# Helical minibinder variants against anaphase-promoting complex subunit 10

The starting design was a 71-residue minibinder whose first helix lay across strands and loops of anaphase-promoting complex subunit 10, with the second helix adding contacts alongside. All structures and binding effects here were predicted, not measured.

Target: MTTPNKTPPGADPKQLERTGTVREIGSQAVWSLSSCKPGFGVDQLRDDNLETYWQSDGSQPHLVNIQFRRKTTVKTLCIYADYKSDESYTPSKISVRVGNNFHNLQEIRQLELVEPSGWIHVPLTDNHKKPTRTFMIQIAVLANHQNGRDTHMRQIKIYTPVEESSIGKFPRCTTIDFMMYRSIR

Starting design: SSPREEARLEAEENLQMFIINLKEMIRMYQARIARYSGDEGKVEYIIMLRRYIRAMQAILRQWQAELRPLQ

Backbone model:
């Protein structure tokens, strides 16, 4: 075997959205970063533009914090990383944590990426294949390729399953909640 | 308890947890500004963080006002 063991890209998450079985919910969350260069922050993670990126400007681990206004069912996290473009800024080790707040986060996935070239699909299901219910998600970049210090990510998407039976059992989300979340991205 | 009381308690819990997390994020940004105070290479970053803090404080005030009647 002479072929390198690179991390293969997953399908474009838009294909998953088109099935109607999941809904992207990142716009319902408050996002914060451990660091960024101005102009290379959350907007670049969320703009549906693979040519823009978040660039950290600090010490490892580099963190993306995603906080929901209510306990939320999450099924899949999608991250776009591209080694050809980002070289030493490309994440090589990522920890994904969930919990109620910053002080009770628990790691549910750890990823090692080898020269990734696209979308990485991260399942957020437990050992019983049930989607996780959580108040927040933290993505921690623990290491980069080539021992790089700062990191790039080009997009992050978060998916919840679409469930027909639960609509009448949730507290209704107010219009104010959506407007305020959008204002602090 | 009744379905209405259960819905009220769940709404209260959601608001309390969101408020706790938002306060912590504000505190973390404030600490970061203090750490970089006087660093001329971080002036634009500090300006960005102050803008984010102002937005988060406005949201916090509205959610605290929504929480009070539920308690």
């Amino acid at each position: 075997m002479t072929t390198p063991n690179k991390t293969p890209p997953g399908a474009d998450p838009k294909q998953l959205e088109r099935t109607g079985t999941v809904r992207e919910i990142g716009s319902q969350a408050v996002w914060s970063l451990s660091s960024c260069k101005p102009g290379f922050g959350v907007d670049q993670l969320r703009d549906d533009n693979l040519e823009t990126y978040w660039q950290s400007d600090g010490s490892q681990p580099h963190l993306v914090n995603i906080q929901f206004r209510r306990k939320t069912t999450v099924k899949t996290l999608c991250i776009y990383a591209d080694y050809k473009s980002d070289e030493s800024y490309t994440p090589s080790k990522i920890s994904v944590r969930v919990g109620n707040n910053f002080h009770n986060l628990q790691e549910i996935r750890q990823l090692e990426l080898v020269e990734p070239s696209g979308w990485i699909h991260v399942p957020l299901t437990d050992n019983h294949k049930k989607p996780t219910r959580t108040f927040m998600i933290q993505i921690a970049v623990l290491a980069n390729h080539q021992n790089g210090r700062d990191t790039h990510m080009r997009q992050i998407k978060i998916y919840t399953p679409v469930e027909e039976s639960s609509i009448g059992k949730f507290p209704r989300c107010t219009t104010i909640d959506f407007m305020m979340y959008r204002s602090i991205r | 308890s009744s379905p209405r009381e259960e819905a009220r308690l769940e709404a209260e819990e959601n608001l309390q947890m969101f408020i706790i997390n938002l306060k912590e994020m504000i505190r973390m940004y404030q600490a970061r500004i203090a750490r970089y105070s006087g660093d001329e290479g971080k002036v634009e970053y500090i300006i960005m963080l102050r803008r984010y803090i102002r937005a988060m404080q406005a949201i916090l005030r509205q959610w605290q006002a929504e929480l009070r009647p539920l308690q």

Binder Met17, Phe18 and Asn21 sat against target Val30, Gln67, Arg69, Asn100 and Phe135, while binder Arg32 held the backbone of target Leu33 and Ser34. Below, residues belong to the binder unless marked as the target's.

## Mutant 1

Glu10Ala, Asn21Ser and Met28Gln changed a noncontacting glutamate, the asparagine bonded to target Asn100's backbone, and a methionine against target Phe102. Predicted binding was essentially unchanged. The binder shifted and Ser21 made a backbone hydrogen bond to target Gln67, perhaps offsetting the lost contacts.

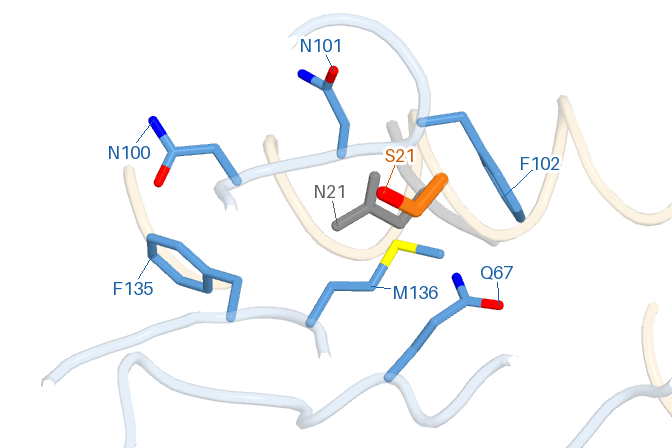
Asn21Ser near target Gln67 and Asn100, with the old side chain gray, the new one orange and target residues blue. Throughout, dashed lines are the polar contacts of just the one model drawn; the text goes by what most predictions agree on, which may be fewer bonds.

## Mutant 2

Asn14Ser and Ala55Pro altered residues resting on target Arg70 and Ile184, respectively. The predicted effect was neutral, and the start remained the running best. Ser14 kept its contact and Pro55 met target Met180; contacts gained elsewhere may have balanced proline's usual cost in a helix.

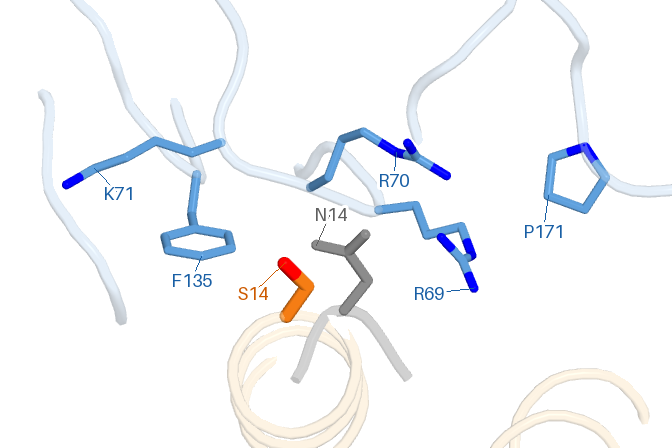
Asn14Ser beside target Arg70 and Lys71.

## Mutant 3

Leu15His, Tyr29Phe and Trp63Thr came together. Leu15 had no steady partner, Tyr29 grazed target Ser32 and Leu33, and Trp63 lay against target Asp177. The mutant greatly outperformed the start in silico and became the running best. In a shifted pose, Phe29 pressed on target Ser32 and Thr63 brushed target Arg69. Removing the bulky tryptophan may have let the helices settle, but no change was isolated.

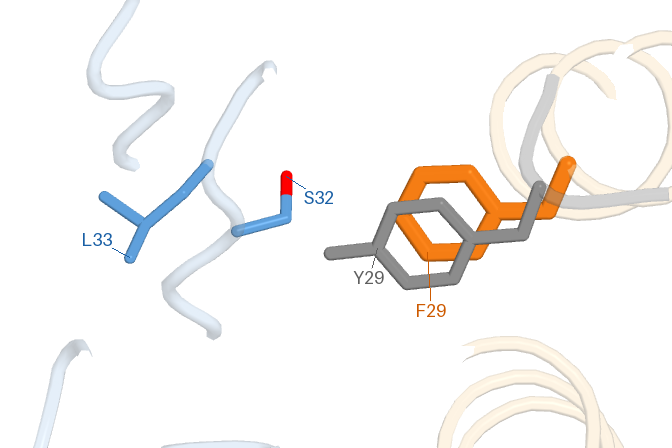
Tyr29Phe beside target Ser32 and Leu33.

## Mutant 4

Glu44Trp replaced a glutamate that only skimmed target Pro38. Predicted binding improved, and the change was carried forward. Trp44 packed against that proline, plausibly because aromatic faces suit its ring, and Asn21 gained contact with target Met136.

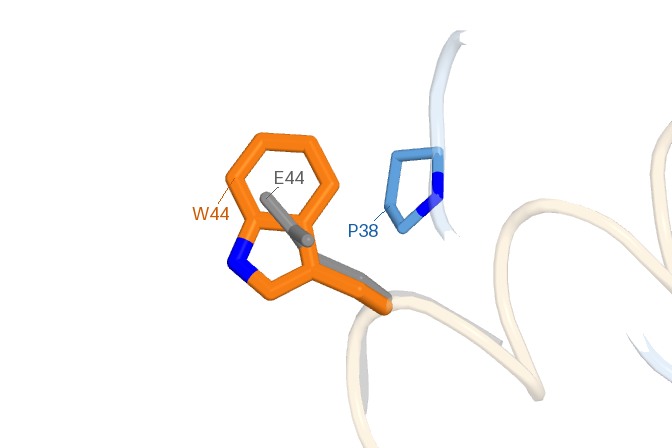
Glu44Trp next to target Pro38.

## Mutant 5

Asn14Asp, Met48Leu, Ala55Val and Ala58Glu changed an asparagine bonded to target Lys71's backbone, a methionine on target Cys36, and two noncontacting alanines. The set was computed to be strongly unfavorable. Leu48 kept its contact and Val55 reached target Met180 and Ile184, but Asp14 lost the hydrogen bond. Aspartate lacks asparagine's amide donor, which may explain part of the drop.

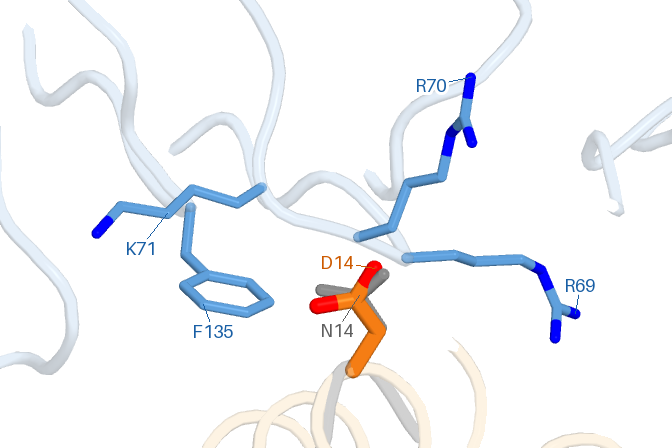
Asn14Asp among target Arg70, Lys71 and Phe135.

## Mutant 6

Phe18Arg and Ile59Val replaced a ring nestled among target Val30, Gln67, Phe68 and Arg69, and an isoleucine grazing target Val30. Predicted binding was sharply reduced. Val59 met target Met180, while Arg18 retained only target Arg69. Lost packing and repulsion between the arginines probably contributed.

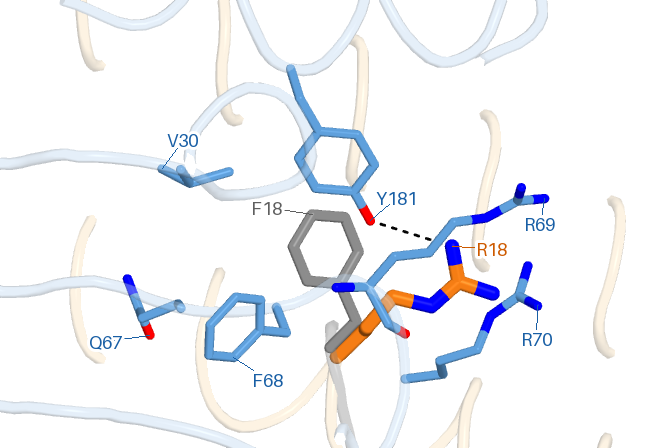
Phe18Arg with target Val30, Gln67, Phe68 and Arg69.

## Mutant 7

Trp44Val and Ile59Phe changed the tryptophan on target Pro38 and the isoleucine near target Val30. This mutant underperformed in silico. The binder moved, Phe59 reached target Phe178, and Val44 made no steady contact. Tyr45 also lost its bond to target Ser34's backbone, so the cost may have been spread over several sites.

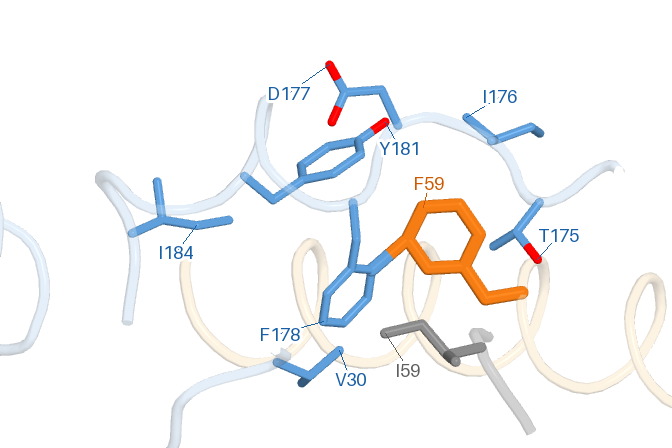
Ile59Phe near target Val30 and Phe178.

## Mutant 8

Met28Val and Met56Leu replaced methionines lying on target Phe102 and brushing target Val30, respectively. The predicted effect was strongly negative. Leu56 still brushed its partner, while Val28 lost contact and the pose shifted. Valine's branched side chain suits helices poorly and may have contributed.

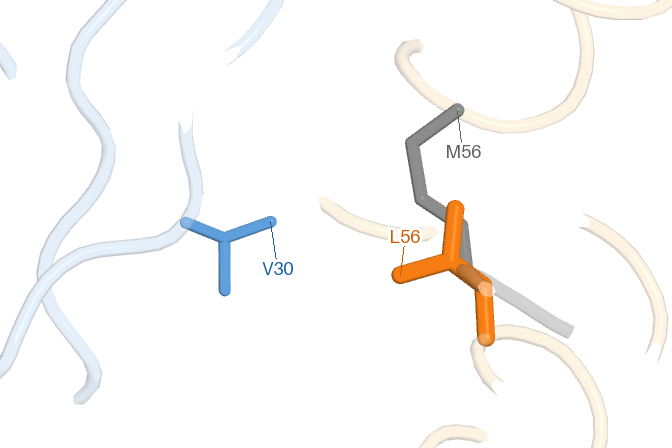
Met56Leu beside target Val30.

## Mutant 9

Met17Asp, Phe18Asp, Leu22His and Tyr45Phe were combined. Met17 had covered target Asn100 and Phe135, Phe18 the patch around target Val30, and Leu22 just the edge of target Gln67; Tyr45 had bonded to target Ser34's backbone. Predicted binding was greatly reduced. The complex could not be modelled reliably, but two carboxylates replacing central nonpolar side chains were a likely burden.

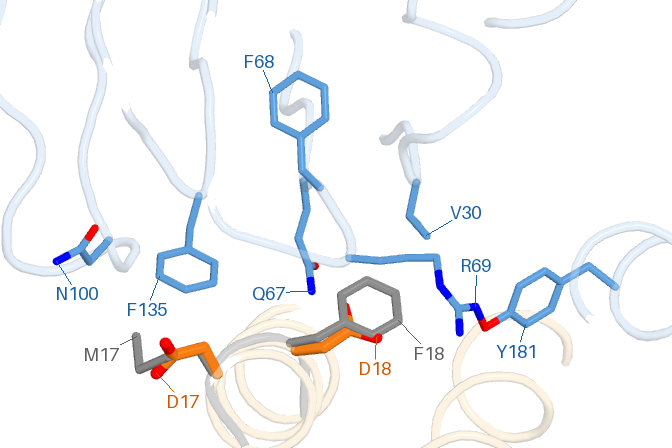
Phe18Asp and Met17Asp laid onto the earlier design's pose, near target Val30, Arg69 and Phe135.

## Mutant 10

Glu24His and Met28Gln changed two residues on target Phe102, while Phe29Tyr changed one on target Ser32 and Tyr52Glu one grazing target Val42. The combination was computed to be favorable and became the running best. His24 stayed on target Phe102, whereas Gln28 and Glu52 had no steady partners. Tyr29 and Arg32 both gained hydrogen bonds to target Leu33's backbone, possibly outweighing Tyr45's lost bond to target Ser34.

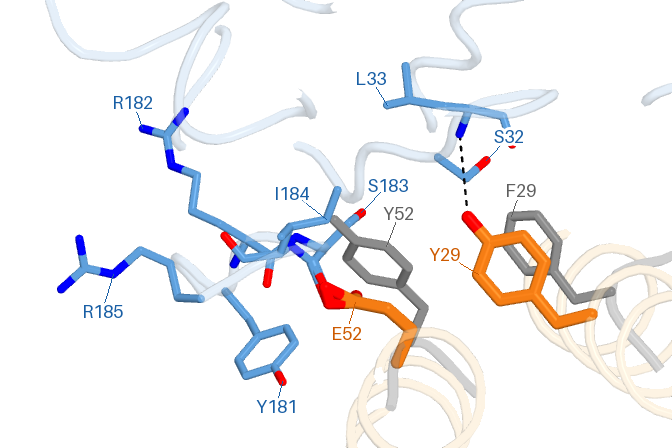
Tyr52Glu and Phe29Tyr with target Ser32, Leu33 and Tyr181 through Arg185.

## Mutant 11

Met17Arg, Glu52Trp and Ala55Ile replaced a methionine on target Phe135 and two noncontacting residues. In silico, the mutant underperformed by a wide margin. Arg17 lay against target Asn100 and Phe135, Trp52 met target Arg185, and Ile55 remained free. Although Asn21 left target Phe102, the contacts did not clearly explain so large a loss.

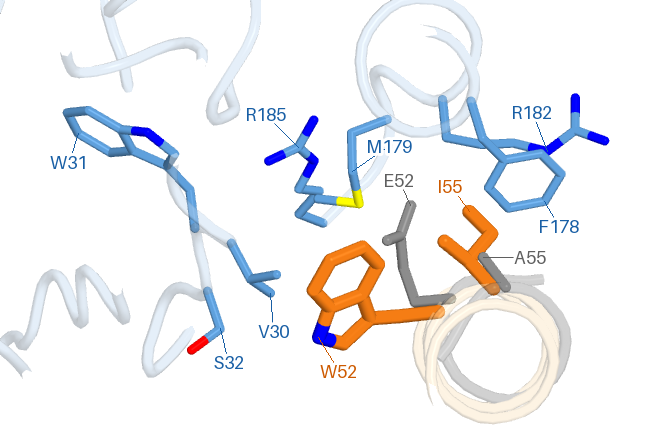
Glu52Trp and Ala55Ile near target Phe178, Arg182 and Arg185.

## Mutant 12

Phe18Ser, Lys42Met and Tyr45Glu altered the ring on target Val30, Phe68 and Arg69, the lysine paired with target Asp57, and the tyrosine on target Cys36 and Pro38. These changes were computed to be highly unfavorable. The salt bridge vanished, and Ser18 and Glu45 made only glancing contacts, suggesting that both ends of the interface had loosened.

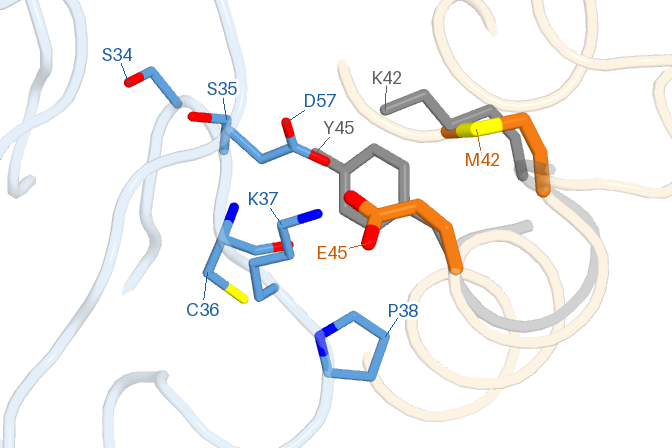
Tyr45Glu and Lys42Met near target Cys36, Pro38 and Asp57.

## Mutant 13

Ile20Asn and Arg32Ser changed an isoleucine skimming target Asn101 and the arginine bonded to target Leu33 and Ser34. Predicted binding stayed about the same. Neither new residue held a contact, and Asn14 lost its bond to target Lys71. Those hydrogen bonds may have added little, since water can replace them.

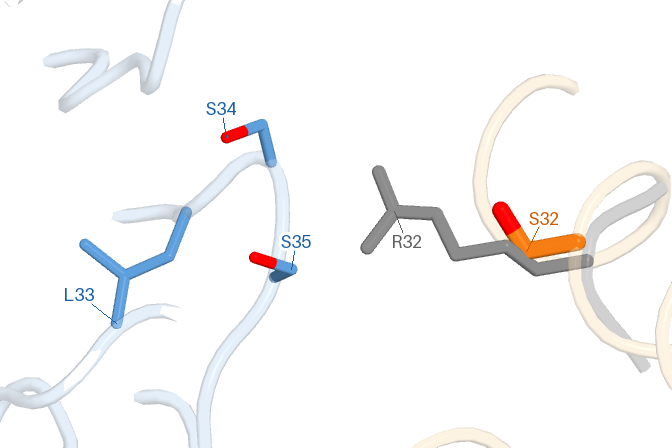
Arg32Ser beside target Leu33, Ser34 and Ser35.

## Mutant 14

Met25Ala and Trp44Glu replaced a methionine on target Ser32 and Phe102 and a tryptophan that by now only grazed target Pro38. The predicted effect was positive, making this the running best. Ala25 touched the target lightly, Glu44 rested on target Pro38, and Met56 gained packing against target Val30. The smaller alanine may have allowed closer seating, though neither change was tested alone here.

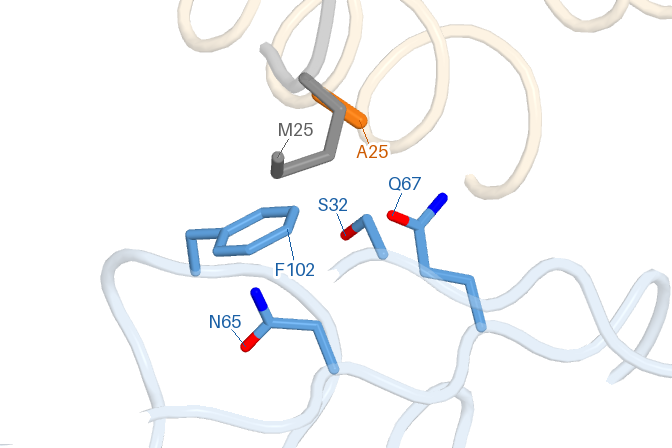
Met25Ala among target Ser32, Gln67 and Phe102.

## Mutant 15

Met17Leu, Asn21Leu, His24Trp and Arg32Ser changed residues whose target partners included Phe135, Asn100, Phe102 and Ser34, respectively. Predicted binding was reduced. In a shifted pose, Trp24 added target Asn65, but Leu17 and Leu21 both lost target Asn100, and Ser32 disengaged. Arg32Ser had been tolerated in mutant 13, so the other changes seemed likelier causes.

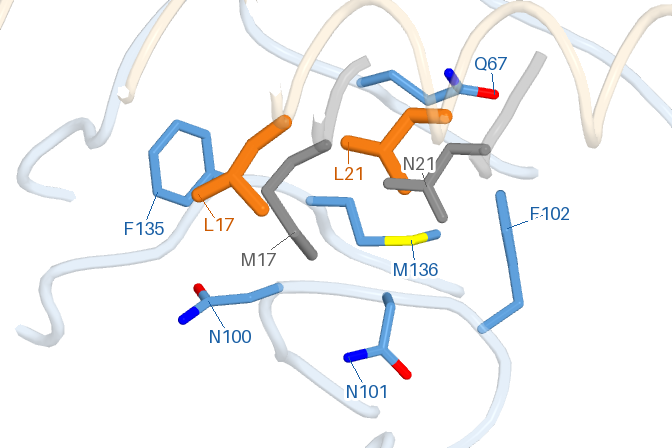
Asn21Leu and Met17Leu near target Gln67, Asn100 and Phe135.

## Mutant 16

Phe18Ile alone replaced the ring spanning target Val30, Gln67, Phe68 and Arg69. The change was computed to be very unfavorable. Ile18 reached only target Arg69, the binder moved, and Asn21 lost its backbone bond to target Gln67. Hydrophobicity alone appeared insufficient without the ring's breadth.

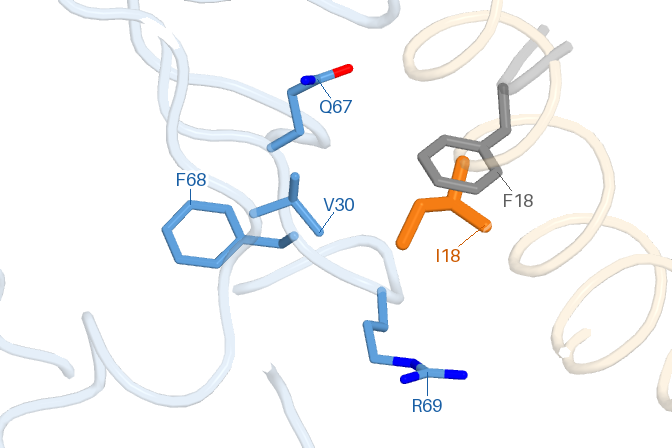
Phe18Ile with target Val30, Gln67, Phe68 and Arg69.

## Mutant 17

Glu13Pro, Arg32Met and Met56Ser altered a glutamate grazing target Phe135, the arginine bonded to target Leu33 and Ser34, and the methionine on target Val30. The mutant fell far below the running best in silico. Met32 lay on target Ser34 and Ser35, Pro13 and Ser56 had no steady contacts, and Leu22 left target Val30 as the pose shifted. Helix distortion by proline and lost nonpolar packing were both plausible causes.

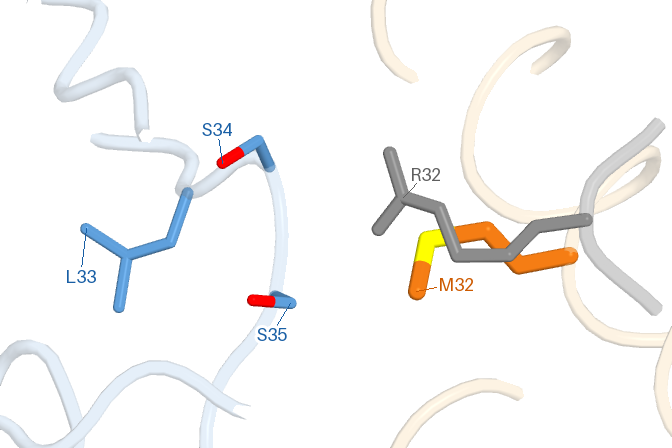
Arg32Met beside target Leu33, Ser34 and Ser35.

## The final design and what the target wants

Mutant 14 was best overall, with predicted binding far better than the start's. It carried Leu15His, Glu24His, Met25Ala, Met28Gln, Tyr52Glu and Trp63Thr; positions 29 and 44 had returned to their starting residues.

Final design: SSPREEARLEAEENHQMFIINLKHAIRQYQARIARYSGDEGKVEYIIMLRREIRAMQAILRQTQAELRPLQ

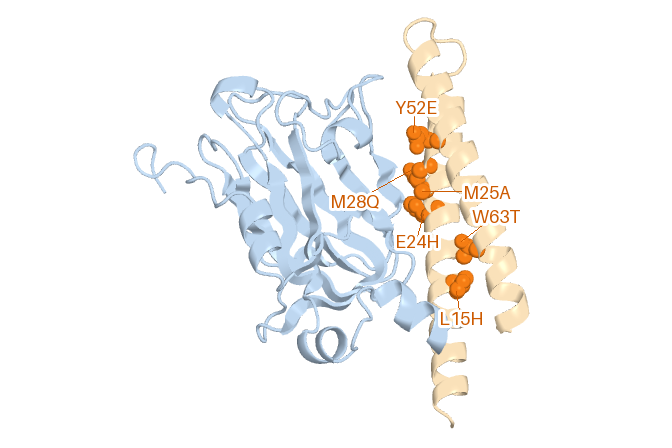
The final complex, with the target pale blue, the binder pale orange and side chains differing from the start as orange spheres.

The predictions most clearly favored a broad aromatic ring at binder position 18, against target Val30 and Gln67 through Arg69. Around it, the best model placed nonpolar Met17 on target Phe135, Leu22 and Met56 on target Val30, and the amides of Asn14 and Asn21 against target backbone.

Evidence elsewhere came mostly from combined changes. It favored His24 on target Phe102, a small residue at 25, Tyr29 bonded to target Leu33, Lys42 paired with target Asp57, and Tyr45 and Met48 covering target Cys36. Arg32 was replaceable by serine, and the preference at 44 appeared to depend on context.

The predictions argued against small, aliphatic or charged replacements for Phe18 and, less certainly, against aspartate at 14, charge at 17, proline at 13, valine at 28 and replacing Met56.